Student: The target is phosphomevalonate dehydratase from unclassified Theionarchaea, possibly just one domain: MKVEGKEVLVGKAEGIAVVTEQPVNFLAAYSRNLALPWKTGRISDNRHELYGEDLRTAILVMPCCSGSTGGGVFLLEAIRKGIAPRGIVTAEVDTLLVSGAVLAEMWLEERRLPPIVECPDILSCVSTGDWIKIERECIEICSSTGD

The starting design is a 94-residue minibinder: GLKELVKYVKELIEAREKGDWEGIRSSLYKIRDAYEENKEELAPELAKEEEKLAKEDPEFRAFMKVKAPYSNFGYMVVAHPERLEKFLEKVENQ

Modelled complex:
């Protein structure tokens, strides 16, 4: 199955989908981990259903960001430290996330940034465990159940 | 100069209010270039503003623990662009 979205951060990645219908607060997910002297990709937001999940090898599929004015820059720093998801597909993106993605493009060393794509219908197309390939605006979904 | 940096921060604010992704992108690149041209002049006043923000914004305090000084300006641009605009106008008028 192939769908198209709108590029927020240009990149290419593939991996196992981890799907959540709960909005993600990137400050809460990563701020504790970014302060550590070692690397962990485990979500540190204990109010989120993905708490404790390490997404460094996953494509995160989510509805939108939640509540933090600084969330986009925390995602930027998670990308810089190598603890962010391998890619992100989100049903909705706010302008704070767009701003953070542009900062990542401008300030990080470049070419291996995780893709971030906005795709309004994505939550109806993907289940956790599906294989996702992101190449620019194109999202290829291989169902684990063979549908 | 600082006048250009203020102008581009105003452009960013307007683009974000409109949901204009291309405007967000273009203004941020202009902000980077103008910041780089003026960062030595700004550095003392910016350090003071960072100290003030740290007292007011617990999210910024968490971000400061990352110890990425260039990224502190980036935080202000993303999280507090209206505050940054007013700060820059004050510095410009000194």
């Amino acid at each position: 199955m192939k769908v198209e979205g709108k590029e927020v951060l240009v990149g290419k990645a593939e991996g196992i989908a981890v799907v959540t219908e709960q909005p993600v607060n990137f400050l809460a997910a990563y701020s504790r981990n970014l302060a550590l002297p070692w690397k962990t990709g485990r979500i540190s937001d204990n109010r989120h259903e993905l708490y404790g999940e390490d997404l460094r090898t996953a494509i995160l599929v989510m509805p939108c960001c939640s509540g933090s004015t600084g969330g986009g820059v925390f995602l930027l720093e998670a990308i810089r430290k190598g603890i962010a998801p391998r890619g992100i597909v989100t049903a909705e993106v706010d302008t704070l996330l767009v701003s953070g993605a542009v900062l990542a493009e401008m300030w990080l060393e470049e070419r291996r940034l995780p893709p971030i794509v906005e795709c309004p219908d994505i939550l109806s197309c993907v289940s956790t465990g599906d294989w996702i390939k992101i190449e620019r605006e194109c999202i290829e979904i291989c169902s684990s159940t063979g549908d | 100069g600082l006048k250009e940096l203020v102008k581009y921060v105003k452009e960013l604010i307007e683009a974000r209010e409109k949901g204009d992704w291309e405007g967000i992108r273009s203004s941020l690149y202009k902000i980077r270039d103008a910041y780089e041209e003026n960062k030595e002049e700004l550095a003392p006043e910016l350090a003071k503003e960072e100290e003030k923000l740290a007292k007011e914004d617990p999210e910024f305090r968490a971000f400061m623990k990352v110890k990425a000084p260039y990224s502190n300006f980036g935080y202000m641009v993303v999280a507090h662009p209206e505050r940054l605009e007013k700060f820059l106008e004050k510095v410009e008028n000194q």

How does it sit?

Tutor: Every structure and outcome here is computed rather than measured. The binder's helix 2 lies along the target's helix from T95 to M106, with binder R25 and Y29 engaging target E105. Binder helices 3 and 4 cover target S68 to E77, and helix 4 also reaches target L103 and W107.

Student: Tell me what Y70→R with A79→V does to predicted affinity.

Tutor: Raises it. Both helix 4 positions keep their partners, target W107 and T69 respectively. Binder S71 gains a hydrogen bond to target R80, while binder E59 loses those to target T69 and G70. The contacts don't clearly explain the gain or credit either mutation. This candidate becomes the parent sequence.

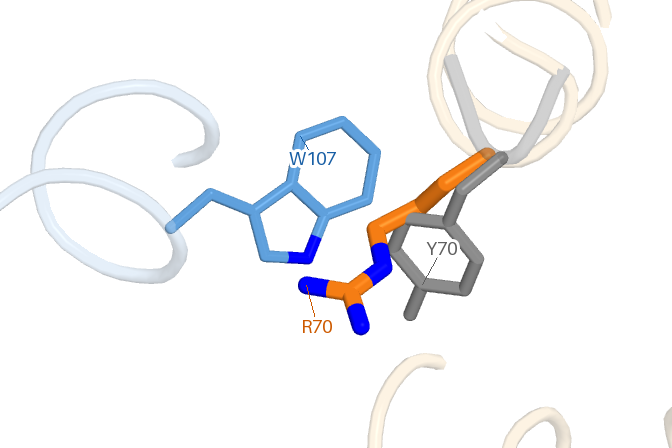
Y70→R beside target W107, with the old side chain gray, the new one orange and target residues blue. Each close-up shows one of several predicted models, with close polar atoms joined by dashes; only those that persist from model to model count as bonds in the text.

Student: With R25→F, L28→F and F63→H, is the binder expected to become less sticky?

Tutor: Yes, far less. In the parent sequence, binder R25 forms a salt bridge with target E105, L28 rests on target S99 and V102, and F63 meets target V73, F74 and E77. The candidate cannot be placed reliably, so no single cause emerges.

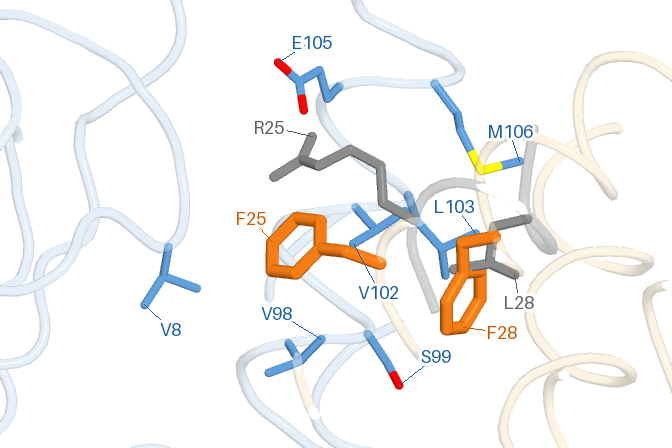
L28→F and R25→F near target S99, V102 and E105.

Student: Tell me whether R25→S with E59→Q binds better or worse than the parent sequence.

Tutor: Much worse, by prediction. Serine loses the salt bridge to target E105 and only grazes target V102. On helix 3, glutamine still touches target L27 but drops the hydrogen bond to target S68. Either loss could matter.

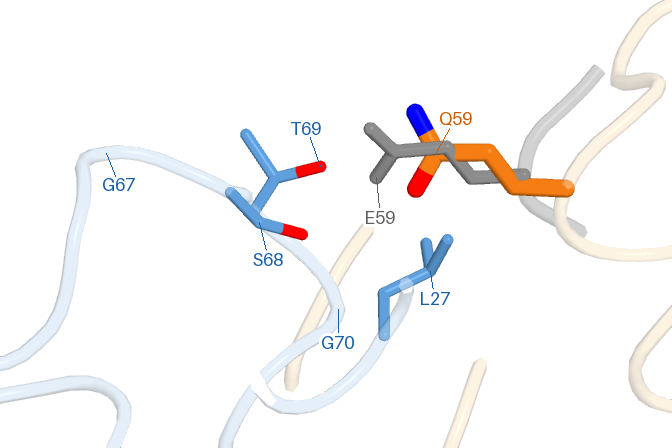
E59→Q near target L27, S68 and T69.

Student: I only have budget for variants that improve binding. Does L28→Y qualify?

Tutor: It doesn't; predicted binding falls sharply. Tyrosine keeps leucine's partners, target S99 and V102, hydrogen-bonds to S99 and reaches target L103 and M106. Yet binder I24 loses target S99, and binder S71 loses target R80. Perhaps the ring is too bulky for the helices to settle together.

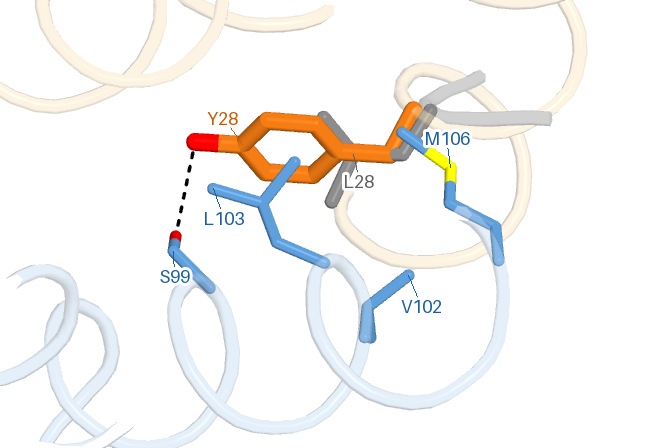
L28→Y among target S99, V102, L103 and M106.

Student: Does the binder bind better with L28→N?

Tutor: No, it is modelled as far worse. Asparagine touches target V102 and M106 rather than S99, and binder Y29 slips off V102. A polar amide probably suits this greasy surface poorly. Together with tyrosine, that suggests both shape and hydrophobicity matter here.

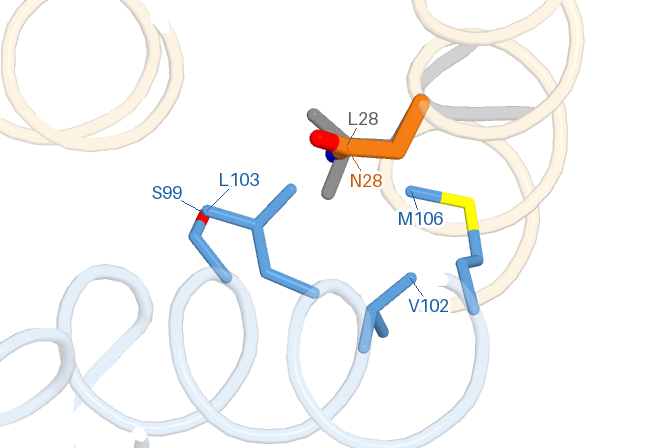
L28→N near target S99, V102 and M106.

Student: Characterise the effect of R25→E with R32→L.

Tutor: Strongly unfavourable in the prediction, with no dependable binding arrangement. Glutamate would bring a like charge to target E105, and leucine replaces the long arginine lying on target M106. Repulsion is plausible, but the mutations aren't separated.

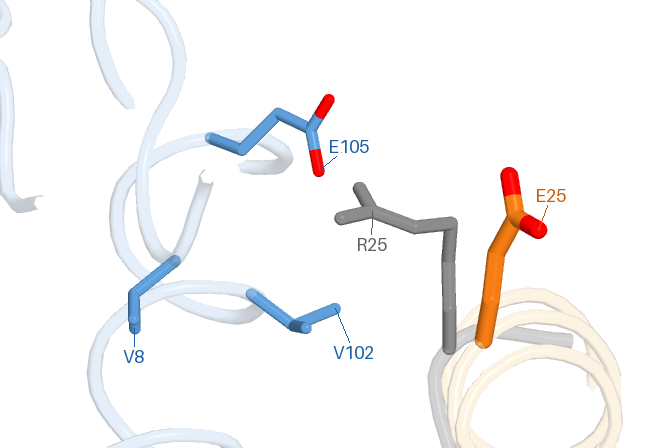
R25→E near target V8, V102 and E105, with the candidate laid onto the parent sequence's pose.

Student: What does F63→L do to affinity?

Tutor: Raises it, computationally. This helix 3 residue keeps target V73 and F74 but leaves target E77. Binder R32 gains a hydrogen bond to target M106's backbone and contact with target W107, though some other contacts fade. Leucine may preserve the hydrophobic fit while letting the binder settle differently. The mutation joins the parent sequence.

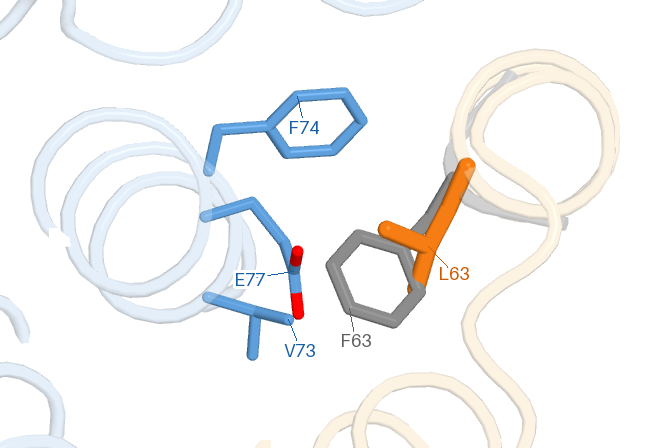
F63→L beside target V73, F74 and E77.

Student: Do R16→V, Y75→N and V78→F make the binder less sticky?

Tutor: Yes, far less, the prediction says. Position 16, on helix 1, is peripheral before and after. On helix 4, asparagine loses tyrosine's packing on target G70 and V73, while phenylalanine extends from target S99 to V73 and L103. Binder R32 and R70 both leave target W107, so the rearrangement may spread beyond the mutations.

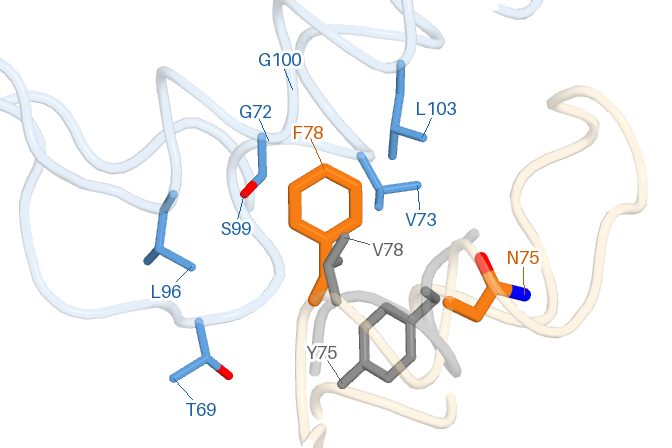
V78→F and Y75→N near target V73, S99 and L103.

Student: Is binding better or worse with I24→V, Y29→T and R70→L?

Tutor: Predicted to be much worse. Threonine loses tyrosine's hydrogen bond to target E105 and packing on target V102, and only brushes target M106. Valine gives up faint contacts with target V98 and S99. Leucine stays on target W107 and removes a like charge near target R80. I suspect the lost tyrosine, though nothing isolates it.

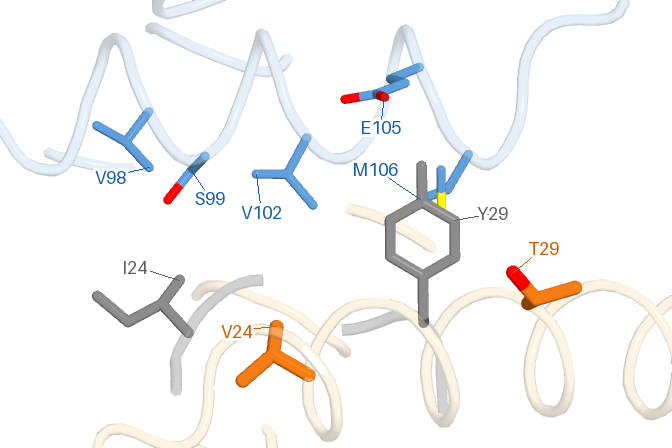
Y29→T and I24→V near target V98, V102, E105 and M106.

Student: Does L28→R with V78→I and V79→I earn a place in my budget?

Tutor: It doesn't; expected binding drops steeply. Arginine keeps target V102 and M106 but brings charge to a nonpolar patch, a possible cost. Binder I78 adds target V73 and L103, and I79 shifts from target T69 to G70. Meanwhile, binder R32 loses its hydrogen bond to target M106.

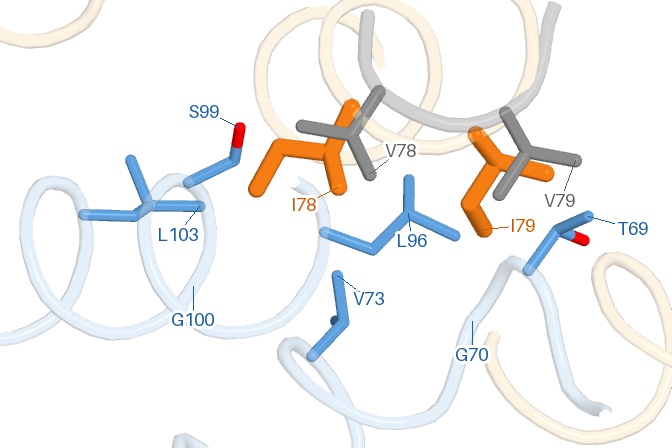
V78→I and V79→I near target T69, G70, V73 and L103.

Student: Does it bind better with L28→A and Y29→P?

Tutor: No, far worse in the model. Alanine retains target M106 but loses V102. Proline keeps none of tyrosine's contacts, including the bond to target E105, and may distort helix 2 because it lacks a backbone NH.

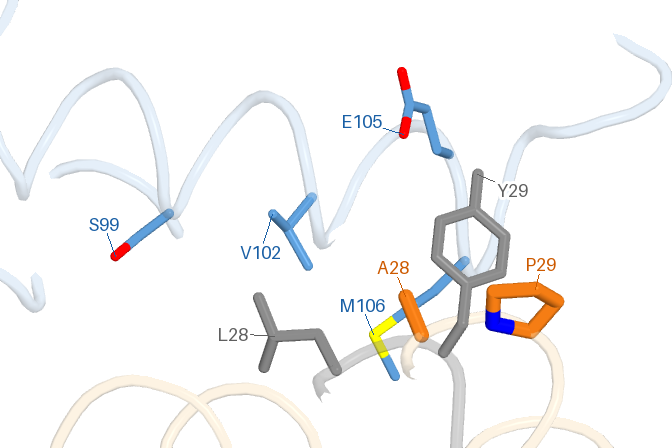
L28→A and Y29→P near target V102, E105 and M106.

Student: Characterise the effect of I24→V, R70→L and S71→E.

Tutor: Very unfavourable: predicted binding suffers. Binder V24 shifts to target T95, and L70 scarcely reaches target W107. Serine's hydrogen bond to target E77 disappears; glutamate forms a salt bridge with target R80 but sits close to acidic E77. Repulsion may outweigh that bridge, though the other mutations could contribute.

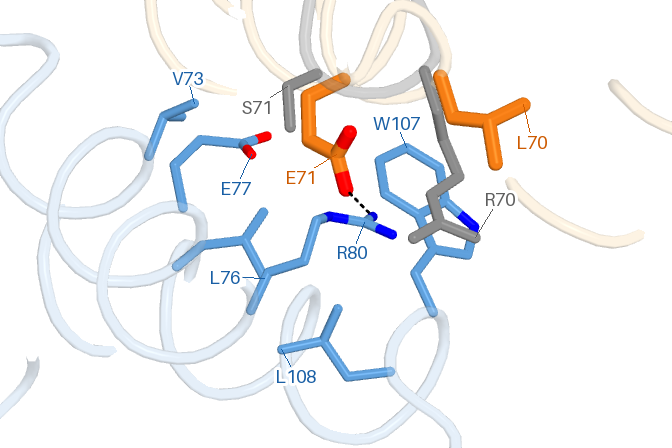
S71→E and R70→L near target E77, R80 and W107.

Student: Tell me what R16→K with E36→K does to affinity.

Tutor: Lowers it greatly, as computed. Binder R16 just skims target T69 and T95, and E36, on helix 2, skims target W107. Neither lysine holds a lasting contact. Such small losses don't explain the size of the drop.

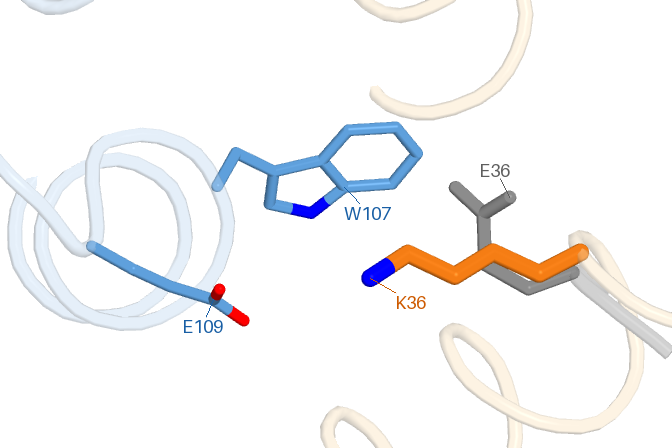
E36→K near target W107 and E109.

Student: With G74→V, does the binder become less sticky?

Tutor: Yes, it is expected to be much less sticky. This helix 4 glycine makes only glancing contact with target V73 and W107; valine packs against both and target L103. Despite the extra contact, its branched side chain may wedge apart surfaces that glycine lets approach.

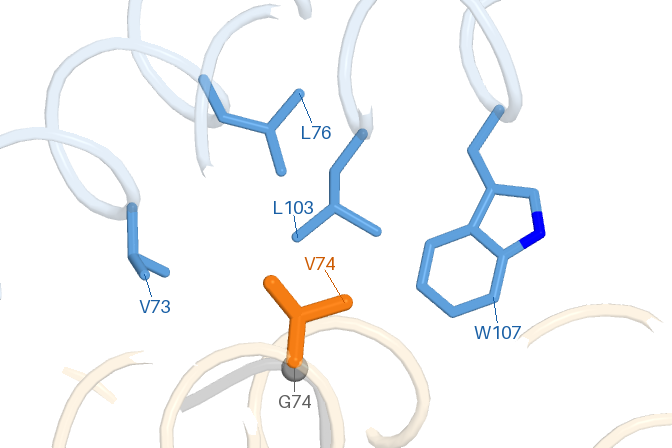
G74→V among target V73, L103 and W107.

Student: Does E59→A with Y75→W leave binding better or worse?

Tutor: Worse, by prediction. Alanine gives up target L27 and the hydrogen bond to target S68, touching T69 instead. Tryptophan leaves target G70, spreads across V73, L76, L103 and W107, and hydrogen-bonds to target E77, while binder S71 loses its own bond there. The larger ring may simply trade one interaction for another.

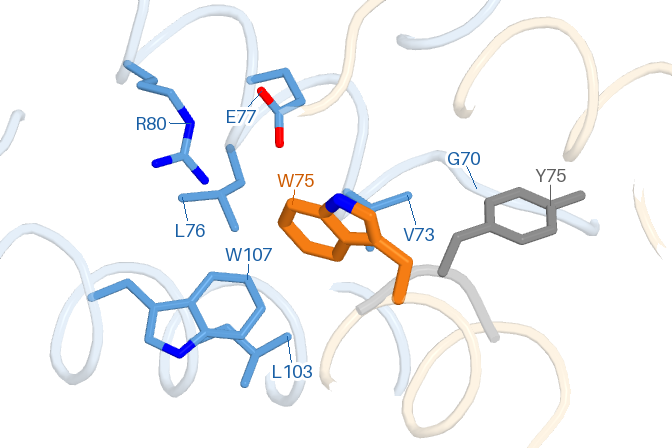
Y75→W among target V73, L76, E77, L103 and W107.

Student: Do L12→Y, W21→F and A68→S qualify for my budget?

Tutor: They qualify; predicted binding goes up. On helix 1, tyrosine hydrogen-bonds to target S99, where leucine had no stable contact. On helix 2, phenylalanine keeps target T95 and V98 and adds V93 and D94. In the loop before helix 4, serine turns a faint touch into a hydrogen bond with target E77. The new hydroxyls plausibly help, but credit is shared, and all three carry forward.

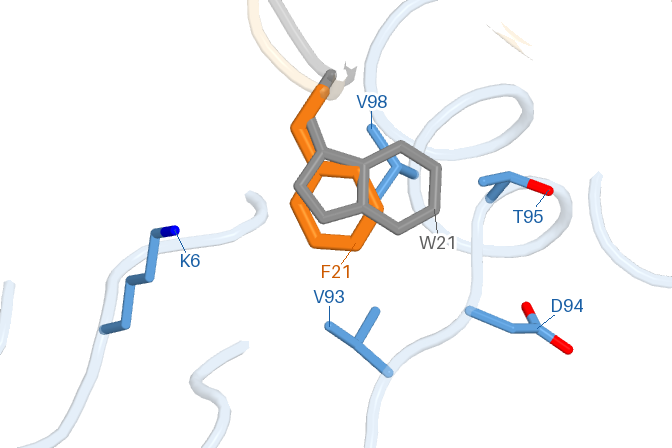
W21→F near target V93, D94, T95 and V98.

Student: Which design is best overall?

Tutor: That last candidate, carrying L12→Y, W21→F, F63→L, A68→S, Y70→R and A79→V. It has a confidently modelled interface and is predicted to bind far better than the start.

Its sequence is: GLKELVKYVKEYIEAREKGDFEGIRSSLYKIRDAYEENKEELAPELAKEEEKLAKEDPEFRALMKVKSPRSNFGYMVVVHPERLEKFLEKVENQ

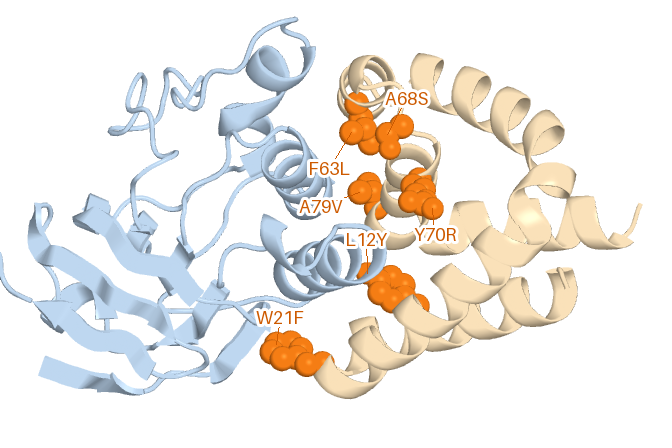
The final complex, with the target pale blue, the binder pale orange and side chains that differ from the start as orange spheres.

Student: So what does this target want?

Tutor: The predictions favor well-fitted hydrophobic side chains: binder L28 against target V102, and L63 against target V73 and F74, with room left at binder G74. Single mutations support those choices directly.

Evidence from combined mutations is less certain. It favors binder R25 and Y29 facing target E105, small hydroxyls at binder 68 and 71 for target E77, and E59 for target S68. Binder Y12 bonds to target S99, F21 and Y75 supply aromatic packing, and R32 and R70 lie against target W107.

The predictions discourage bulky or polar replacements at binder 28, branching at 74, proline within helix 2, and acids facing target E77 or E105. Extra contacts alone are a poor guide: several candidates gain them and still lose predicted affinity.